# Mutations in a helical minibinder against a histidine kinase

A tyrosine on one helix of the target was the most distinctive residue of the site, the lone aromatic side chain amid small, aliphatic and polar ones. The target was a histidine kinase, possibly a single domain of it, and the binder was a 64-residue design with two helices. Nothing was assayed: all structures and all effects on binding were predicted by a model.

Target sequence: MTEAIASETILLVDADPLQRSTVGQYLRDCGYRVIEATDAAEAITALSHQGIEILVTDIALRDEPGFQLSAKAREIRPDLEVVVTHWAERTAKIAGDLCEDGPLDHPYHPQQLVERIKRLRRS

Starting binder: RRRRRRRRRRDDRSERDRRRRDRRYHRHFLRWLERTYTEAAAKGENEAMINFLRRQIIFFRALL

In the starting model, the binder's first helix set F29 against target Y26 and A92, and W32 against target T22, Q25 and Y26. Its second helix placed M49 and F52 near target L18, and F59 and F60 against target E89. Each round mutated the working design, meaning the best binder so far.

## F29->Q/R35->H

According to the prediction, the F29->Q/R35->H variant bound the target worse than the working design. Both positions lay in the first helix, where F29 had rested on target Y26 and A92 and R35 had made no lasting contact. The variant could not be placed reliably. Trading a ring for a flexible amide was the likelier cause, although the mutations were not separated.

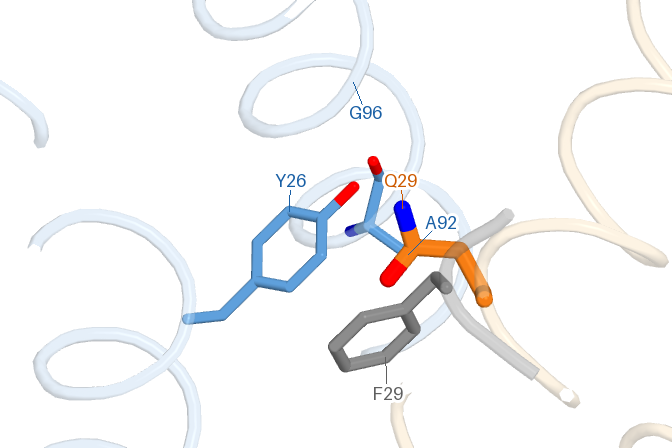
Binder F29->Q overlaid on the earlier pose near target Y26, A92 and G96, with the old side chain gray, the new one orange and target residues blue. The close-ups each come from a single predicted structure, whose polar contacts are dashed; a bond that most other predictions lack is treated as absent in the text.

## F29->N

Introduced alone, F29->N compromised the predicted affinity and left the binding mode uncertain. Asparagine is short and polar, and probably could not replace the broad nonpolar face that phenylalanine had offered target Y26 and A92.

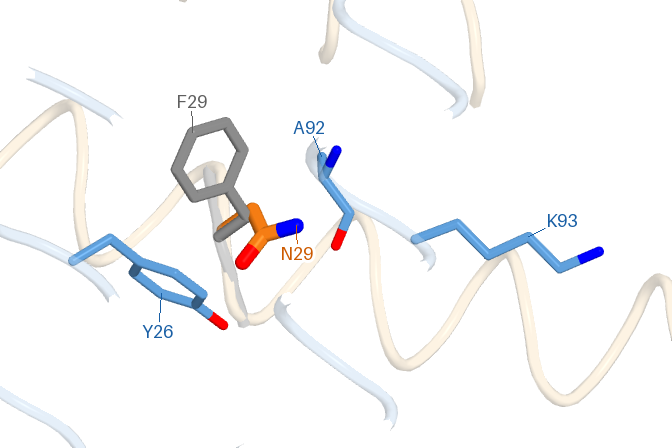
Binder F29->N overlaid on the earlier pose near target Y26, A92 and K93.

## F29->V/L33->M

The F29->V/L33->M variant was predicted to associate less readily than the working design, and no dependable complex emerged. Binder L33, one turn beyond F29, had only grazed target T22. Valine kept position 29 nonpolar, hinting that hydrophobicity without a ring was insufficient, though methionine may have contributed.

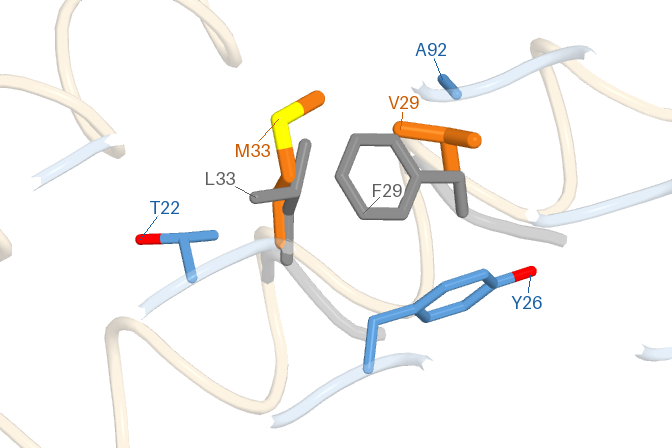
Binder F29->V/L33->M overlaid on the earlier pose near target T22, Y26 and A92.

## F29->V/F52->Y

According to the prediction, F29->V/F52->Y bound worse than the working design. Binder F52 had lain against target L18, Q19 and T22, and tyrosine added a hydroxyl to that ring. With the ring at 29 also gone and the pose unresolved, the hydroxyl's own effect remained unknown.

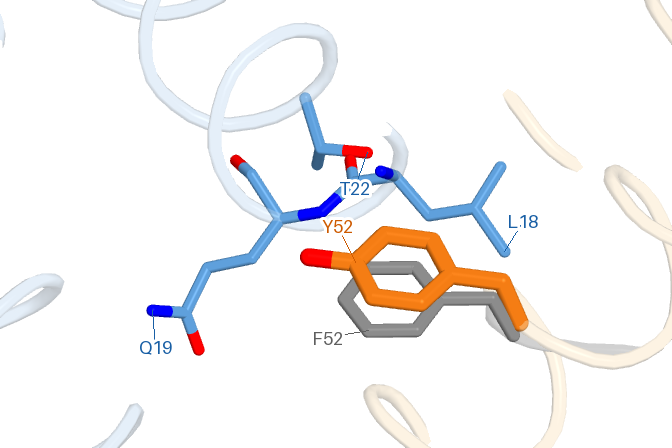
Binder F52->Y overlaid on the earlier pose near target L18, Q19 and T22.

## L33->G/L63->Y

Introduced into the binder, L33->G/L63->Y lowered the expected affinity. The leucines, one in each helix, had merely brushed target T22 and E89, respectively, and the variant had no reliable placement. Such light contacts explained little, but glycine may have destabilized the first helix.

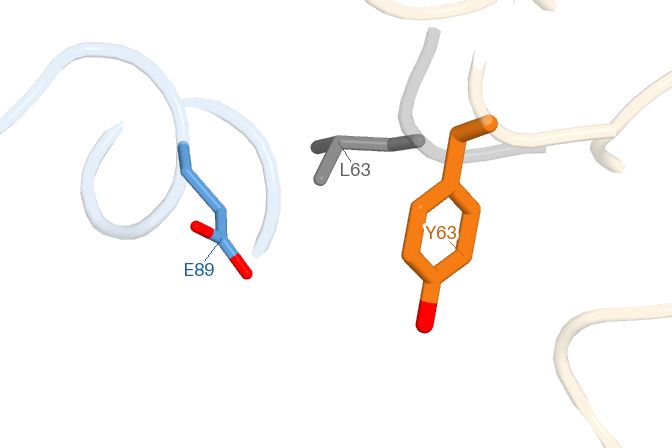
Binder L63->Y overlaid on the earlier pose near target E89.

## Y25->N/T36->R

The Y25->N/T36->R variant was predicted to associate more readily and became the working design. Binder Y25 had lain against target G96, D97 and E100, hydrogen-bonding to both acids. N25 kept no stable contact, and position 36, farther along the first helix, had none before or after.

These contacts did not explain the gain, and neither mutation could be credited alone. The binder shifted on the target, and in the new arrangement F29 retained target Y26 but not A92, while F59 and F60 lost their contacts.

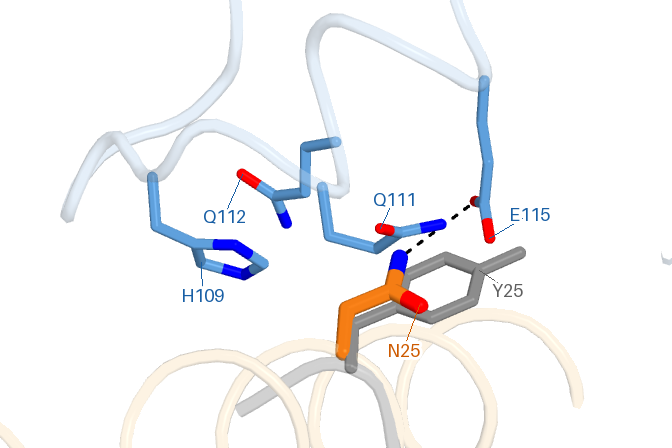
Binder Y25->N, with the old binder overlaid on the new pose, near target H109, Q111, Q112 and E115.

## H26->S/F52->W

According to the prediction, H26->S/F52->W bound worse than the working design. Binder H26 had made no regular contact, and S26 just reached target H109. W52 met the same target L18, Q19 and T22 as phenylalanine had, but the pose moved. The larger ring may have fitted less well, although the serine could also have been responsible.

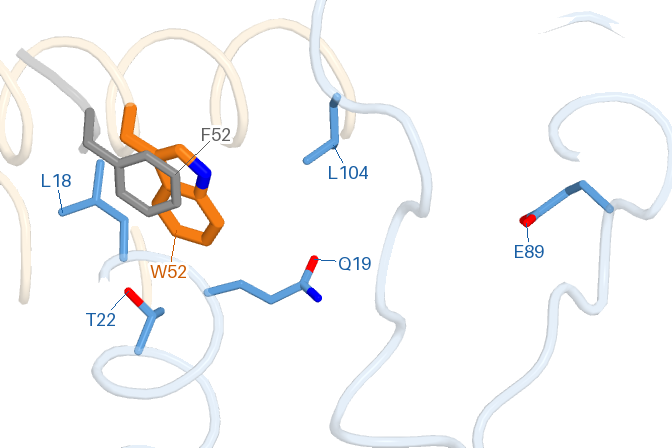
Binder F52->W near target L18, Q19, T22, E89 and L104.

## F52->I

Introduced alone, F52->I severely compromised the predicted affinity. The packing on target L18, Q19 and T22 gave way to a complex that could not be modelled with confidence. Isoleucine is hydrophobic but branched close to the backbone, suggesting that this patch needed the reach and flat shape of a phenyl ring.

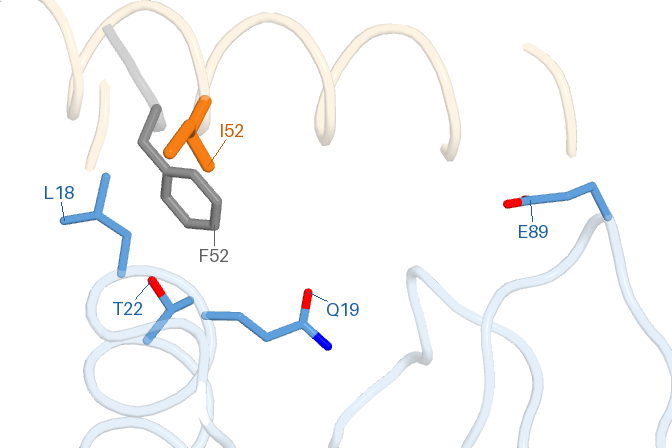
Binder F52->I near target L18, Q19, T22 and E89.

## F29->G/F59->V

The F29->G/F59->V variant was predicted to associate far less readily than the working design, with no settled pose. Binder F59 was by then off the interface, whereas F29 still leaned on target Y26. Glycine removed that side chain and favors helices poorly, making it the more plausible culprit.

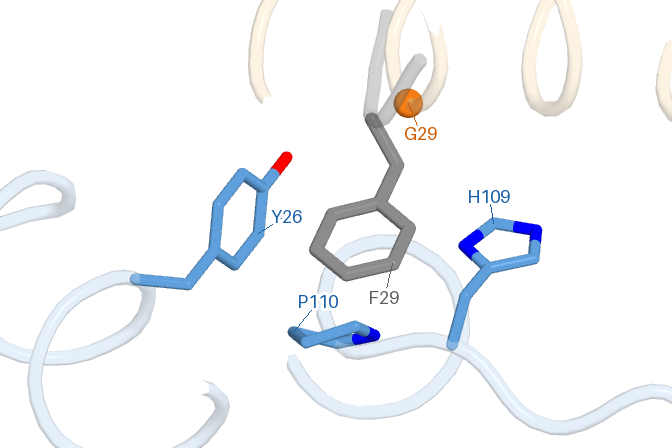
Binder F29->G overlaid on the earlier pose near target Y26, H109 and P110.

## L53->E/L63->N

According to the prediction, L53->E/L63->N bound far worse than the working design, and its position on the target was uncertain. In the second helix, L53 had only skimmed target T22, and L63 had no persistent contact. Polar replacements may therefore have disturbed the packing between the binder's own helices.

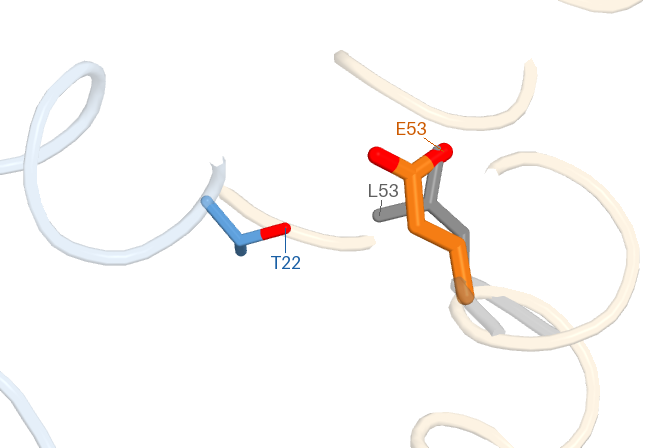
Binder L53->E overlaid on the earlier pose near target T22.

## N25->S/F52->A

Introduced into the binder, N25->S/F52->A sharply reduced the computed affinity and yielded no trustworthy complex. Binder N25 had no stable contact to lose, but alanine stripped away the ring covering target L18, Q19 and T22. The result agreed with F52->I, without excluding an effect of the serine.

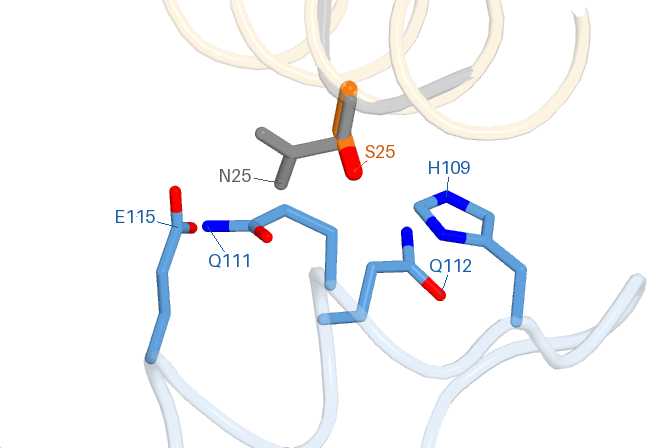
Binder N25->S overlaid on the earlier pose near target H109, Q111, Q112 and E115.

## F29->R/L53->N

The F29->R/L53->N variant was predicted to associate far less readily than the working design and could not be positioned reliably. A flexible, charged chain replaced the ring on target Y26, and an amide replaced the leucine bordering target T22. Either loss of nonpolar surface could have mattered.

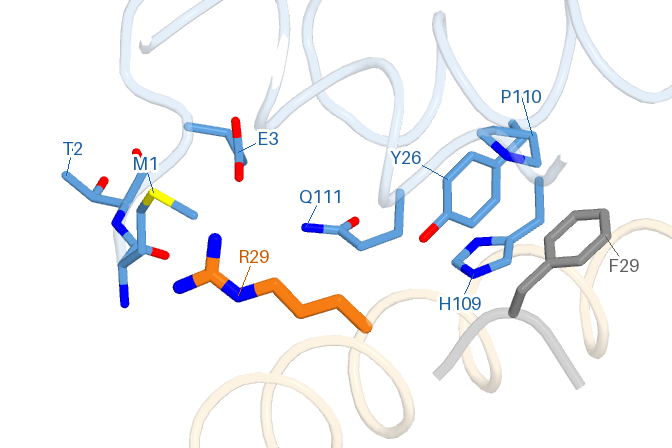
Binder F29->R overlaid on the earlier pose near target Y26, H109, P110 and Q111.

## L33->E

According to the prediction, L33->E bound worse than the working design. Glutamate grazed target T22 just as leucine had, but the binder moved. A charge beside the aromatic residues of the first helix may have been unfavorable, or leucine may have helped hold the helices together.

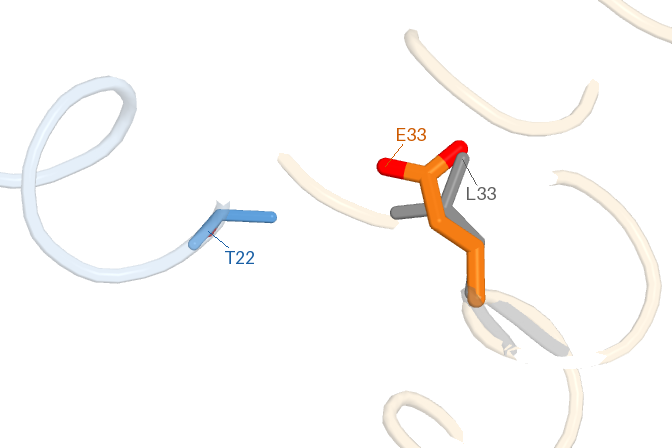
Binder L33->E, with the old binder overlaid on the new pose, near target T22.

## F29->Y

Introduced alone, F29->Y improved the predicted affinity and was carried forward. Tyrosine lay against target Y26 as phenylalanine had, preserving the ring that every earlier substitution here had removed. Its hydroxyl may have suited a partly exposed edge, but no new hydrogen bond accounted for the gain.

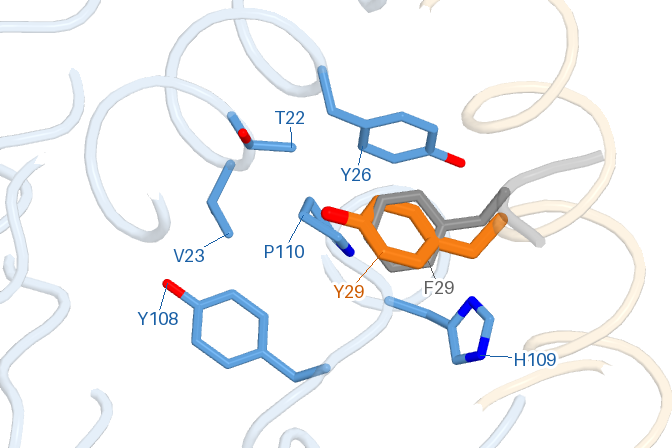
Binder F29->Y near target T22, V23, Y26, Y108, H109 and P110.

## N46->D/F60->H

The N46->D/F60->H variant was predicted to associate more readily and became the working design. Position 46, in the binder's connecting loop, stayed clear of the target. In the second helix, H60 packed against target A92, where F60 had lost its contact. The smaller, more polar ring may have fitted better there, but the aspartate's share was unknown.

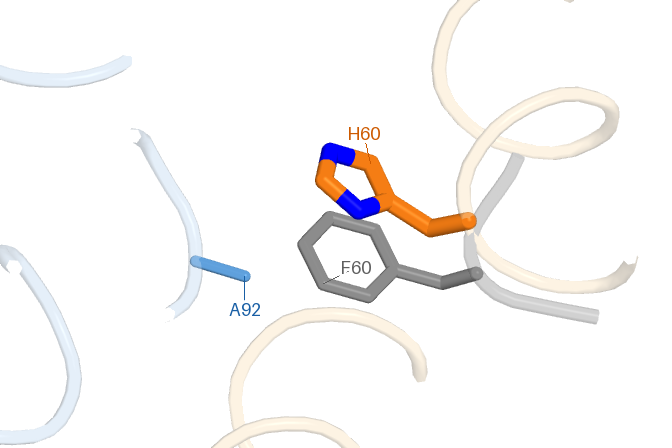
Binder F60->H, with the old binder overlaid on the new pose, near target A92.

## R1->S/H26->I

According to the prediction, R1->S/H26->I bound better than the working design, and both mutations were kept. Position 1, at the binder's N terminus, made no lasting contact in either form. Binder H26 had by then come to rest on target A92, and isoleucine retained that contact, plausibly as a better match for alanine's methyl group.

The pose shifted as well. Binder R21 gained a salt bridge and N25 a hydrogen bond, both to target D97, while binder D22 packed against target K93. Neither mutation was tried alone.

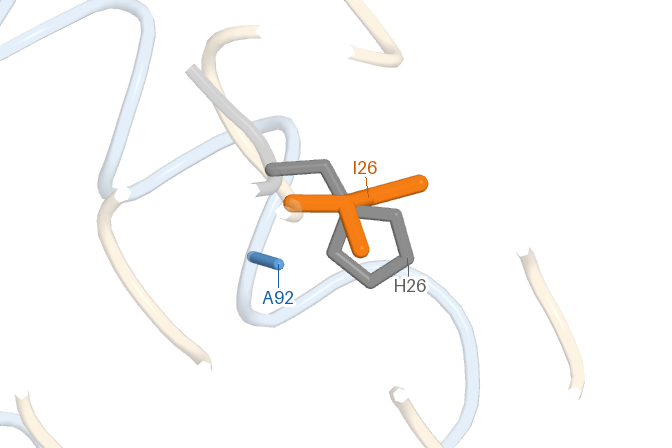
Binder H26->I near target A92.

## The final design and the site

The best design carried R1->S/Y25->N/H26->I/F29->Y/T36->R/N46->D/F60->H. It was predicted to bind far better than the starting binder, with a confidently modelled interface.

Final binder: SRRRRRRRRRDDRSERDRRRRDRRNIRHYLRWLERRYTEAAAKGEDEAMINFLRRQIIFHRALL

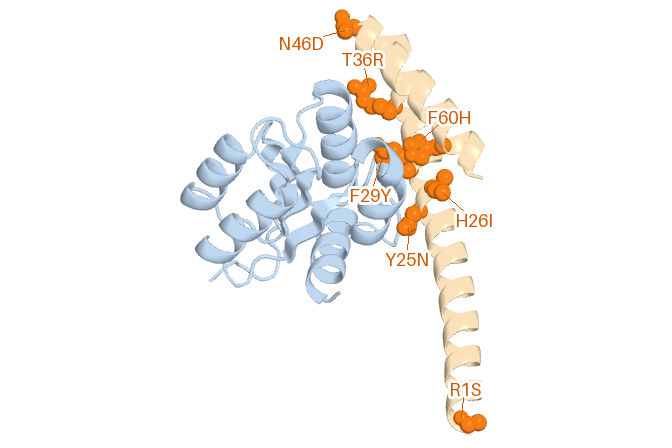
The whole final complex, with the target pale blue, the binder pale orange and side chains differing from the start shown as orange spheres.

The predictions favored aromatic rings at the center of the interface. Binder position 29 did best as tyrosine, which finally lay against target Y26, T91 and A92. Position 52 did best as phenylalanine on target L18, Q19 and T22, with binder M49 also on L18. Binder W32, never mutated, spanned target T22, Q25, Y26 and P103 and hydrogen-bonded to target D29. Binder I26 covered target A92, whereas H60 no longer figured in the interface.

Toward the edge, the final model paired complementary polar groups: binder R21 with target D97, binder D22 with target K93, and binder N25 with target D97 and the K93 backbone. Binder R24 rested on target E100, and H28 on target D101 and G102. Their individual contributions were not isolated.

The predictions disfavored nonaromatic residues at binder position 29, any tested replacement of F52, and a negative charge at 33. They also favored keeping L53 and L63 despite their scant contact with the target, although that evidence came only from paired mutations.